# Side-chain replacements in a minibinder against a TlpA family disulfide reductase

The target was a TlpA family protein disulfide reductase from a Deltaproteobacteria bacterium.

Target sequence: MIRAALVVGLVALSSHAALAECEKDGLNVGSRLPDLKGAVDANKKPFSLKSIKSGWTFVTVGAEWCVPCKKELPAWDKIAASGEFKGKVTFVAVNINHDIEDGKRFNAKLKLKSMNLVYMDEDKAGSLALTMPSTFVADPRGIVRFAHCGFEKQDVDGEVKKMKAELLKLTK

Starting binder sequence: MSRRRARRRLRSGYTLAELARIAFRLQEEFNPLRVVRVIRREYGLDEEDVREFLRLLAAEADR

Co-folded model of the target and the binder:
């Protein structure tokens, strides 16, 4: 392709800078999990993490155009449906598609039904969306105990399995 | 079907459809959000271009 050298140069230059963003300004372990500014449910009713009165909070961020999100979200939905974390963890899946209807269609195509499906503007997501997919687990006091920013080379199933094992350890 | 905006050539010589195919392939190696933000910045996509680019990228991801 006549533009292959341009694509390689673009990726090399920007990938190096982008690799540092999640950890530099990211939502790290020990930070307070921020609320989801302006977030709504599928009926455009306001949703706040403050409605979670007890237990752990699991937040994962995705969008329709995110290829690894298509594998990761159904895997988390199955885990949420399993009952293993019932009464211990509230699962929240945040969609940052520019159009809420695109996000709703995406979640429906994936048949997500066991997590709290939430929609918010990308530009309001801040530290939650320096990379995507990204996953954060906060303890009952709202403090992040686990943060996973998206993997450059995707082993989605392996990464979900590893994150689930950590979630189990944290919530014993 | 490509929309008129999807087939328009940018100053770089790429169409939004071509950029979406490139972004889809780049996701094999790089973070999807970083790929999108880099392309948006480096090709100077305005809000309408970004919306169409992301729609086309979502279509590539549906394969």
């Amino acid at each position: 392709m006549i533009r292959a050298a341009l694509v390689v140069g673009l990726v090399a230059l920007s990938s190096h800078a982008a690799l540092a963003e999640c950890e530099k300004d990211g939502l790290n372990v020990g930070s307070r999990l921020p609320d989801l500014k302006g977030a709504v449910d599928a009926n455009k009713k306001p949703f706040s993490l403050k409605s979670i009165k007890s237990g752990w909070t699991f937040v994962t961020v995705g969008a329709e155009w995110c290829v690894p999100c298509k594998k990761e979200l159904p895997a988390w939905d199955k885990i949420a449906a399993s009952g293993e974390f019932k009464g211990k963890v509230t699962f929240v899946a945040v969609n940052i598609n520019h159009d809420i209807e695109d996000g709703k269609r995406f979640n429906a195509k994936l048949k997500l039904k066991s997590m709290n499906l939430v929609y918010m503007d990308e530009d309001k997501a801040g530290s939650l969306a320096l990379t995507m997919p990204s996953t954060f687990v906060a303890d009952p006091r709202g403090i992040v105990r686990f943060a996973h920013c998206g993997f450059e080379k995707q082993d989605v199933d392996g990464e979900v399995k590893k994150m689930k094992a950590e979630l189990l350890k944290l919530t014993k | 079907m490509s929309r008129r905006r999807a087939r328009r050539r940018l100053r770089s010589g790429y169409t939004l459809a071509e950029l979406a195919r490139i972004a889809f392939r780049l996701q094999e190696e790089f973070n999807p959000l970083r790929v999108v933000r880099v392309i948006r910045r480096e090709y100077g996509l305005d809000e309408e271009d970004v919306r169409e680019f992301l729609r086309l990228l979502a279509a590539e991801a549906d394969r």

Nothing was measured in the laboratory, and all structures and binding outcomes are computed predictions.

(1) The replacement S12P, in a binder loop, was predicted to leave binding essentially unchanged. Ser12 had no persistent partner, whereas Pro12 lay against target Ile2. Binder Ile22, Val38 and Arg51 also gained contacts with target Leu6, Leu13 and His98, respectively. This extra packing brought no evident benefit, and the starting design remained the parent.

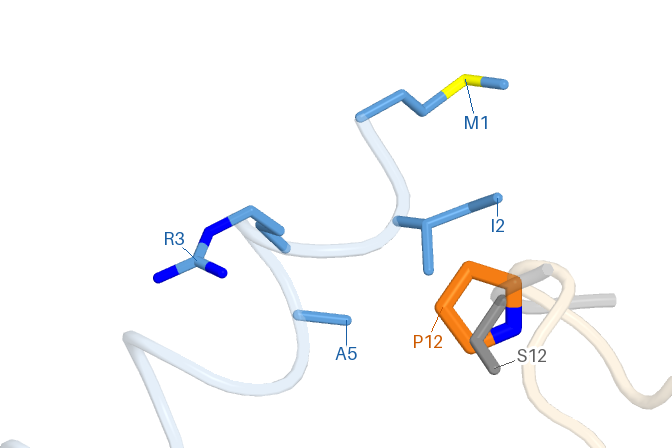
S12P near target Met1, Ile2 and Arg3, with the old side chain in gray, the new one in orange and target residues in blue. Dashes in these pictures mark polar contacts in a single prediction; the text goes by what most predictions agree on, which may be fewer bonds.

(2) Together, E28L in helix 2, R41Y in helix 3 and A58M in helix 4 were predicted to destabilize the complex severely. In the parent, Glu28 grazed target Lys153, Arg41 had no lasting contact, and Ala58 rested against target Glu64 and Trp65. The mutant could not be placed reliably on the target and was dropped. Methionine may have crowded a site suited to alanine, but its effect was not isolated.

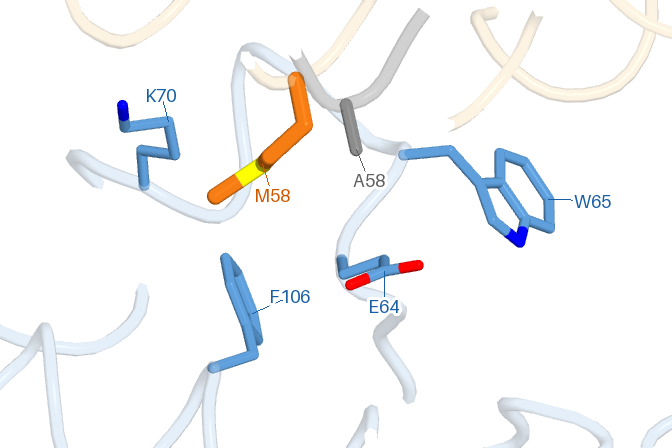
A58M beside target Glu64, Trp65, Lys70 and Phe106.

(3) N31D, in the loop before helix 3, was predicted to improve binding. Like asparagine, Asp31 packed against target Thr131 and hydrogen-bonded to the backbone of target Met132, so the contacts alone did not explain the gain. A carboxylate may accept that hydrogen bond more readily than an amide of similar shape. This mutant became the parent.

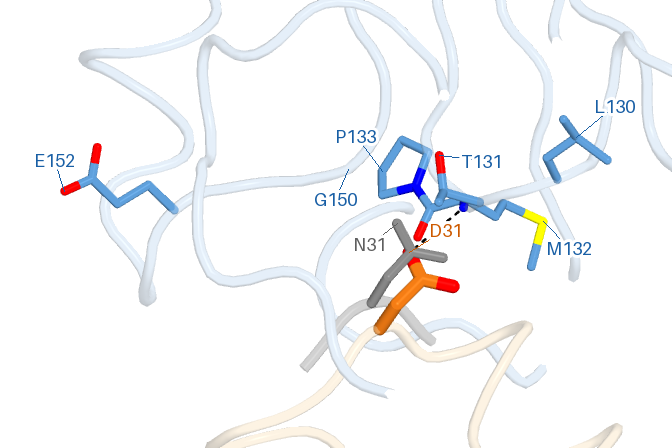
N31D with target Leu130, Thr131, Met132 and Pro133.

(4) The mutant carrying L26M in helix 2 with L54A and D62E in helix 4 was expected to be a much weaker binder. Met26 still met target Leu10, and Ala54 still met target Trp65, although binder Ala58 lost its contact with that tryptophan. Asp62 had formed salt bridges with target Lys70 and Lys109, but Glu62 kept only the latter. New salt bridges from binder Arg51 to target Asp99 and Asp102 apparently did not compensate. Thinner packing around Trp65 or the lost charge pair could have contributed, and the parent was kept.

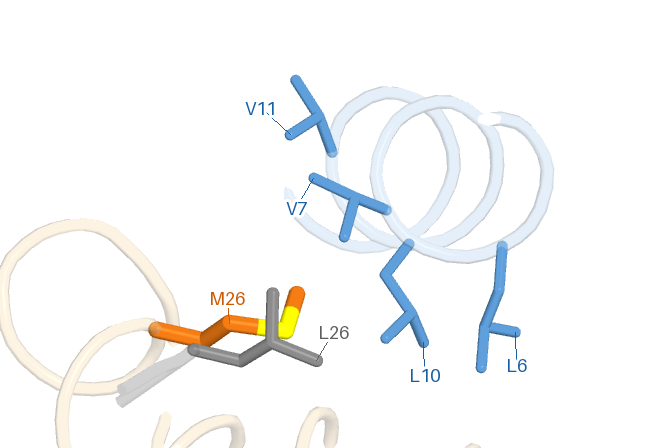
L26M near target Leu6, Val7, Leu10 and Val11.

(5) For R37L, in helix 3, the predicted effect was strongly negative. Arg37 had formed a salt bridge with target Glu122 and a hydrogen bond to the backbone of target Ala129. A leucine side chain can supply neither, which probably explains why no dependable binding mode emerged. Arg37 was retained.

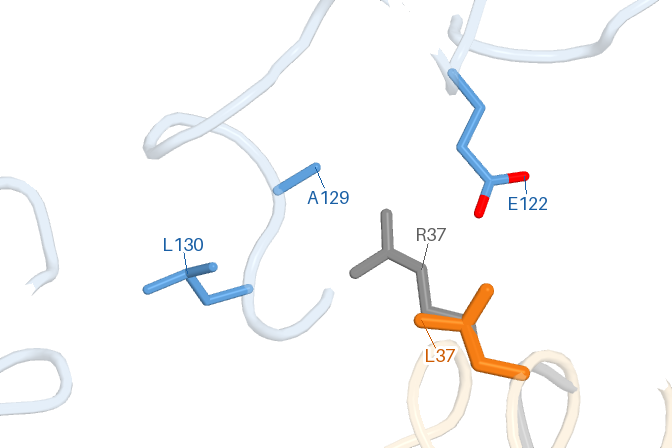
R37L superimposed on the parent's pose, with target Glu122, Ala129 and Leu130.

(6) Combining L26Q in helix 2 with L33Q and R34N in helix 3 was predicted to impair binding greatly. In the parent, Leu26 touched target Leu10, while Leu33 nestled among target Trp65, Ala129, Thr131 and Met132. Binder Arg34 paired with target Glu23 and hydrogen-bonded to the backbone of target Leu13. The mutant's position on the target was uncertain, and it was set aside. A polar amide in the largely nonpolar site of Leu33 was a plausible cause, though the other replacements could not be excluded.

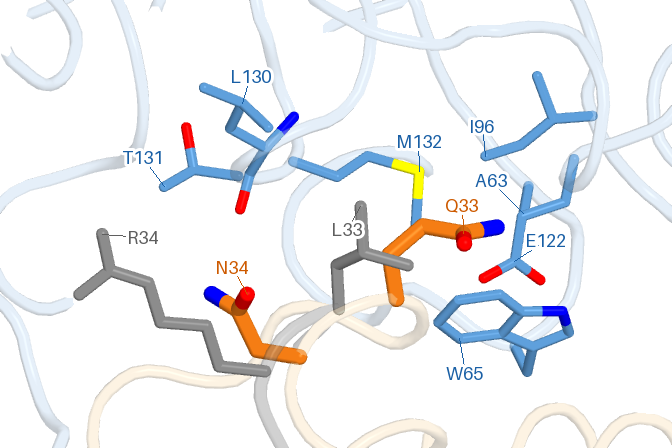
R34N and L33Q overlaid on the parent's pose, with target residues including Trp65, Thr131 and Met132.

(7) L26W, in helix 2, was predicted to destabilize the complex. Leu26 had packed against target Leu10, whereas Trp26 found no consistent partner. The bulky indole may have fitted this site poorly, adding hydrophobic surface without adding packing. The parent was unchanged.

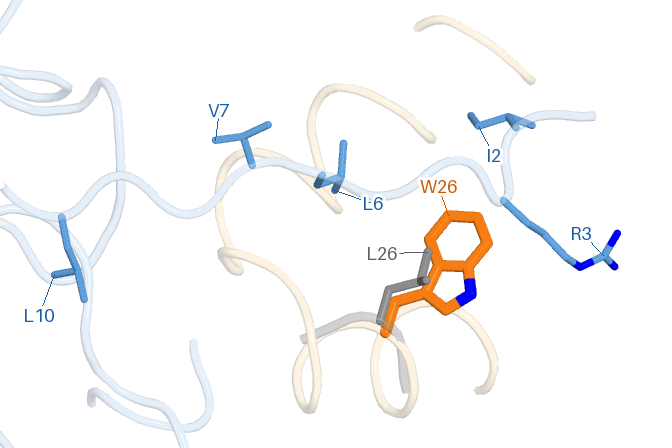
L26W near target Leu6, Val7 and Leu10.

(8) The loop replacements Y14P and D31N, with Y43F in helix 3, had a negative predicted effect. Pro14 preserved the contact with target Ile2, and Phe43 also lay against Ile2, whereas Tyr43 had met target Leu6. Asn31 kept the interactions with target Thr131 and Met132. Undoing the favorable N31D replacement probably contributed, although the other changes may also have mattered. None was carried forward.

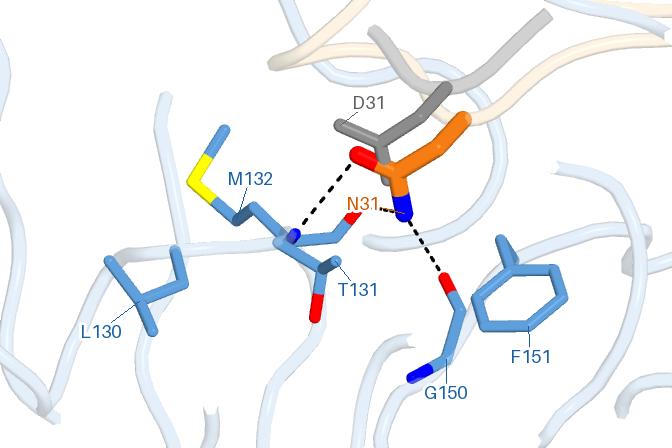
D31N with target Leu130, Thr131, Met132 and Gly150.

(9) With R51I in helix 4, the design was expected to be a far weaker binder. Arg51 had only brushed target His98 and Asp99, yet the mutant had no well-defined placement. Such light contacts did not account for the size of the loss, although a positive charge near the acidic Asp99 may have been useful. Arg51 was kept.

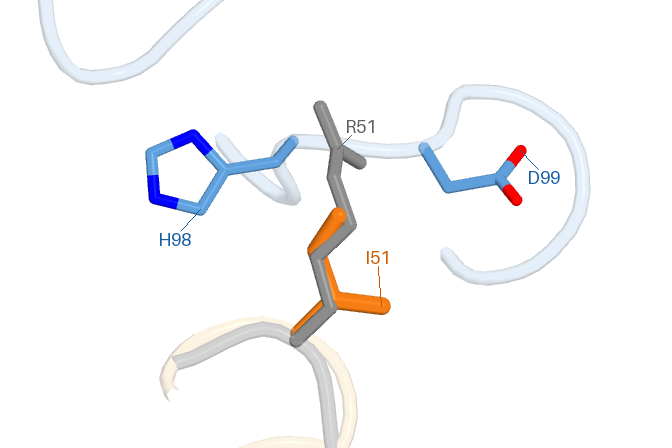
R51I superimposed on the parent's pose, beside target His98 and Asp99.

(10) F30Y in the loop before helix 3, together with E47F and L54E in helix 4, was predicted to stabilize the complex. Leu54 had simply packed against target Trp65; Glu54 kept that contact and added hydrogen bonds to target Trp65 and His98, despite lying near the like charge of target Glu122. Tyr30 gave up the packing of Phe30 against target Leu10, Val11 and Ser14, while position 47, previously unengaged, now grazed His98. Elsewhere, binder Arg51 formed a salt bridge with target Asp99, and binder Tyr14 and Arg37 gained packing against target Arg3 and Glu122, respectively. Binder Leu26 parted from target Leu10, and binder Ala58 from Trp65. The new polar contacts may have outweighed these losses, but no replacement could be credited individually. The triple mutant became the parent.

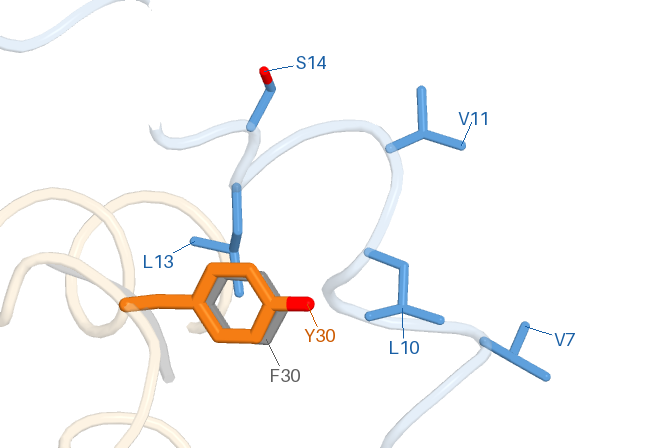
F30Y near target Leu10, Val11, Leu13 and Ser14.

(11) F24L and Q27R in helix 2, with R34Q in helix 3, were predicted to impair binding severely. Phe24 and Gln27 had both leaned on target Val67, and Gln27 had hydrogen-bonded to the target backbone at Trp65 and Val67. Arg34 had only skimmed target Ser14 and Leu130. No reliable complex was obtained, and the parent was retained. Loss of the glutamine's hydrogen bonds was a reasonable explanation, but was not tested separately.

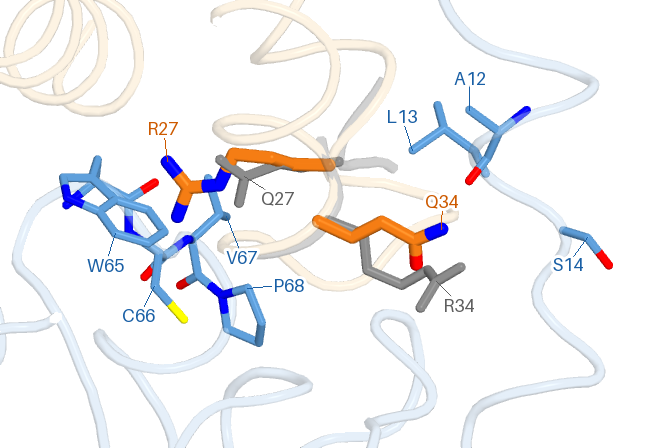
R34Q and Q27R overlaid on the parent's pose, with target residues including Ser14, Trp65 and Val67.

(12) The predicted effect of A61V, in helix 4, was positive. Ala61 had engaged the target only through a hydrogen bond from its own backbone to target Lys70. Val61 preserved that bond and also packed against target Trp65 and Val67, suggesting that the branched side chain covered nonpolar surface beyond the reach of alanine. This mutant became the parent.

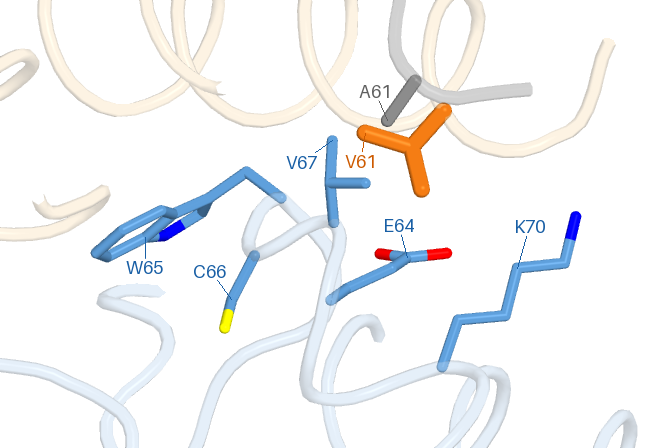
A61V beside target Trp65, Val67 and Lys70.

(13) E42I, in helix 3, was predicted to have little effect on binding. Neither glutamate nor isoleucine made sustained contact with the target, consistent with a position outside the interface. The replacement was not adopted.

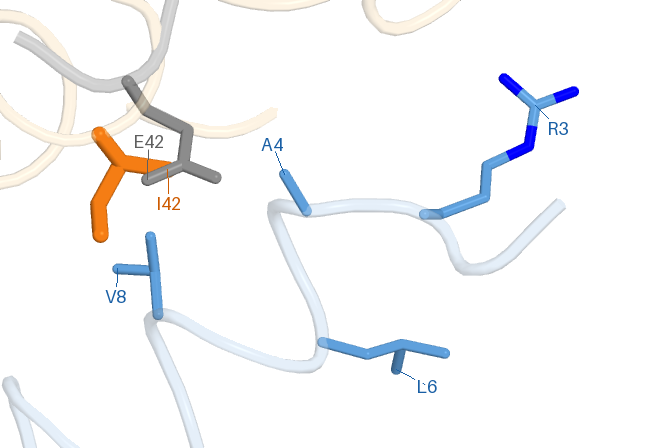
E42I with target Arg3, Ala4, Leu6 and Val8.

(14) The combination of R25E in helix 2, L33F in helix 3 and E54A in helix 4 was predicted to destabilize the complex greatly. Arg25 had no regular partner, but Leu33 had filled the site between target Trp65 and target residues Ala129 to Met132. Glu54 had packed against and hydrogen-bonded to target Trp65 and His98, also bonding to the His98 backbone. Alanine cannot make those side-chain hydrogen bonds, and a rigid phenyl ring may have fitted poorly at position 33, though the contributions were not separated. The mutant lacked a trustworthy pose and was discarded.

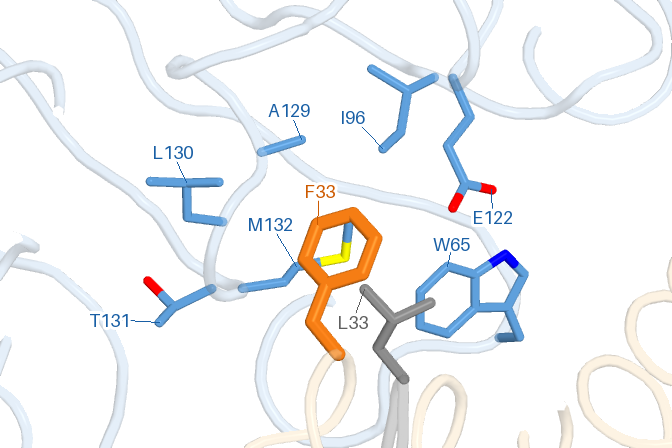
L33F among target Trp65, Ala129, Leu130, Thr131 and Met132.

(15) With L33M in helix 3, the mutant was expected to bind about as well as the parent. Met33 kept all the leucine's partners and also reached target Glu122, and binder Asp62 gained a backbone hydrogen bond to target Lys70. In exchange, binder Arg37 stopped packing against Glu122, binder Val50 left target His98, and binder Glu54 lost its bond to the His98 backbone. The site appeared to tolerate a flexible nonpolar side chain of similar size, but Leu33 was kept.

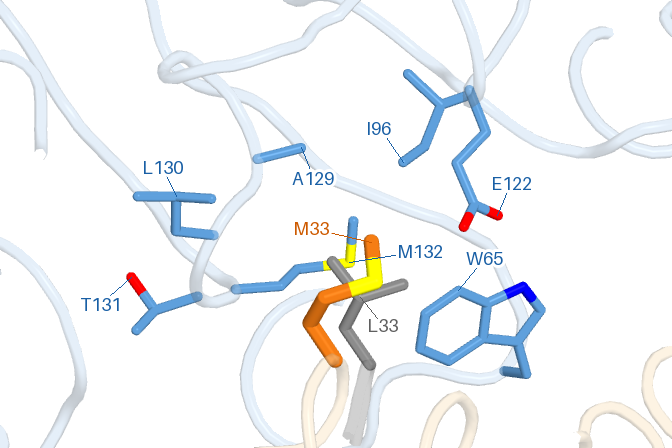
L33M among target Trp65, Glu122, Ala129 and Met132.

(16) For F24V, in helix 2, the predicted effect was roughly neutral. Phe24 had packed against target Val67, which the shorter Val24 scarcely reached. Binder Val50 again lost contact with target His98, as did binder Glu54 with the His98 backbone. These interactions therefore seemed dispensable, and the parent was left as it was.

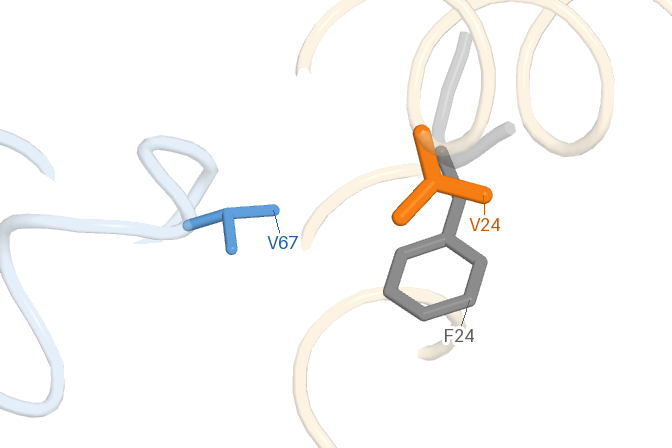
F24V beside target Val67.

The best design was mutant 12, which carried F30Y, N31D, E47F, L54E and A61V. It was expected to be a far stronger binder than the starting design, and its interface was modelled with confidence.

Final binder sequence: MSRRRARRRLRSGYTLAELARIAFRLQEEYDPLRVVRVIRREYGLDFEDVREFERLLAAEVDR

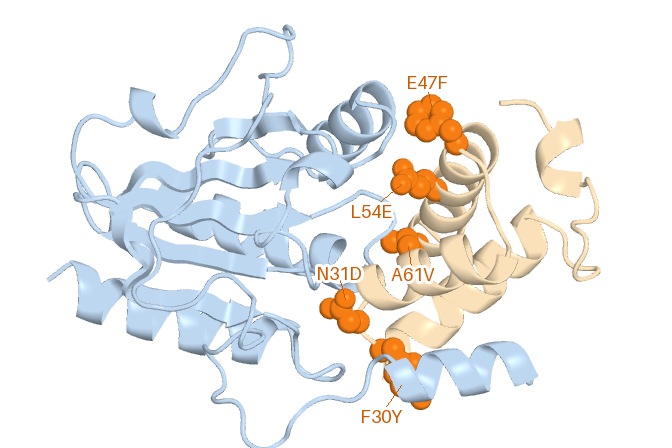
The final complex, with the target in pale blue, the binder in pale orange and side chains that differ from the start as orange spheres.

Overall, the predictions favored a binder that surrounds target Trp65 with aliphatic side chains: Leu33, Val36, Leu57 and Val61. Position 33 accepted leucine or methionine, and valine was preferred to alanine at position 61. Around this patch, the favored design used polar groups to engage the target backbone, with Gln27 at target Trp65 and Val67, Asp31 at target Met132, and Arg37 at target Ala129. Binder Arg37 and Arg40 paired with target Glu122, binder Arg51 paired with target Asp99, and binder Glu54 linked target Trp65 and His98. Single replacements supported Asp31, Arg37, Arg51 and Val61, whereas the case for Gln27 and Glu54 rested on contacts and combined mutants.

The predictions argued against exchanging Arg37 or Arg51 for aliphatic residues and against tryptophan at position 26. Less certainly, because they appeared only in combinations, glutamine or phenylalanine at position 33, arginine at 27, alanine at 54 and methionine at 58 were disfavored. The replacements at binder positions 12, 24 and 42 made little predicted difference, and extra packing against the target's N-terminal segment brought no evident gain.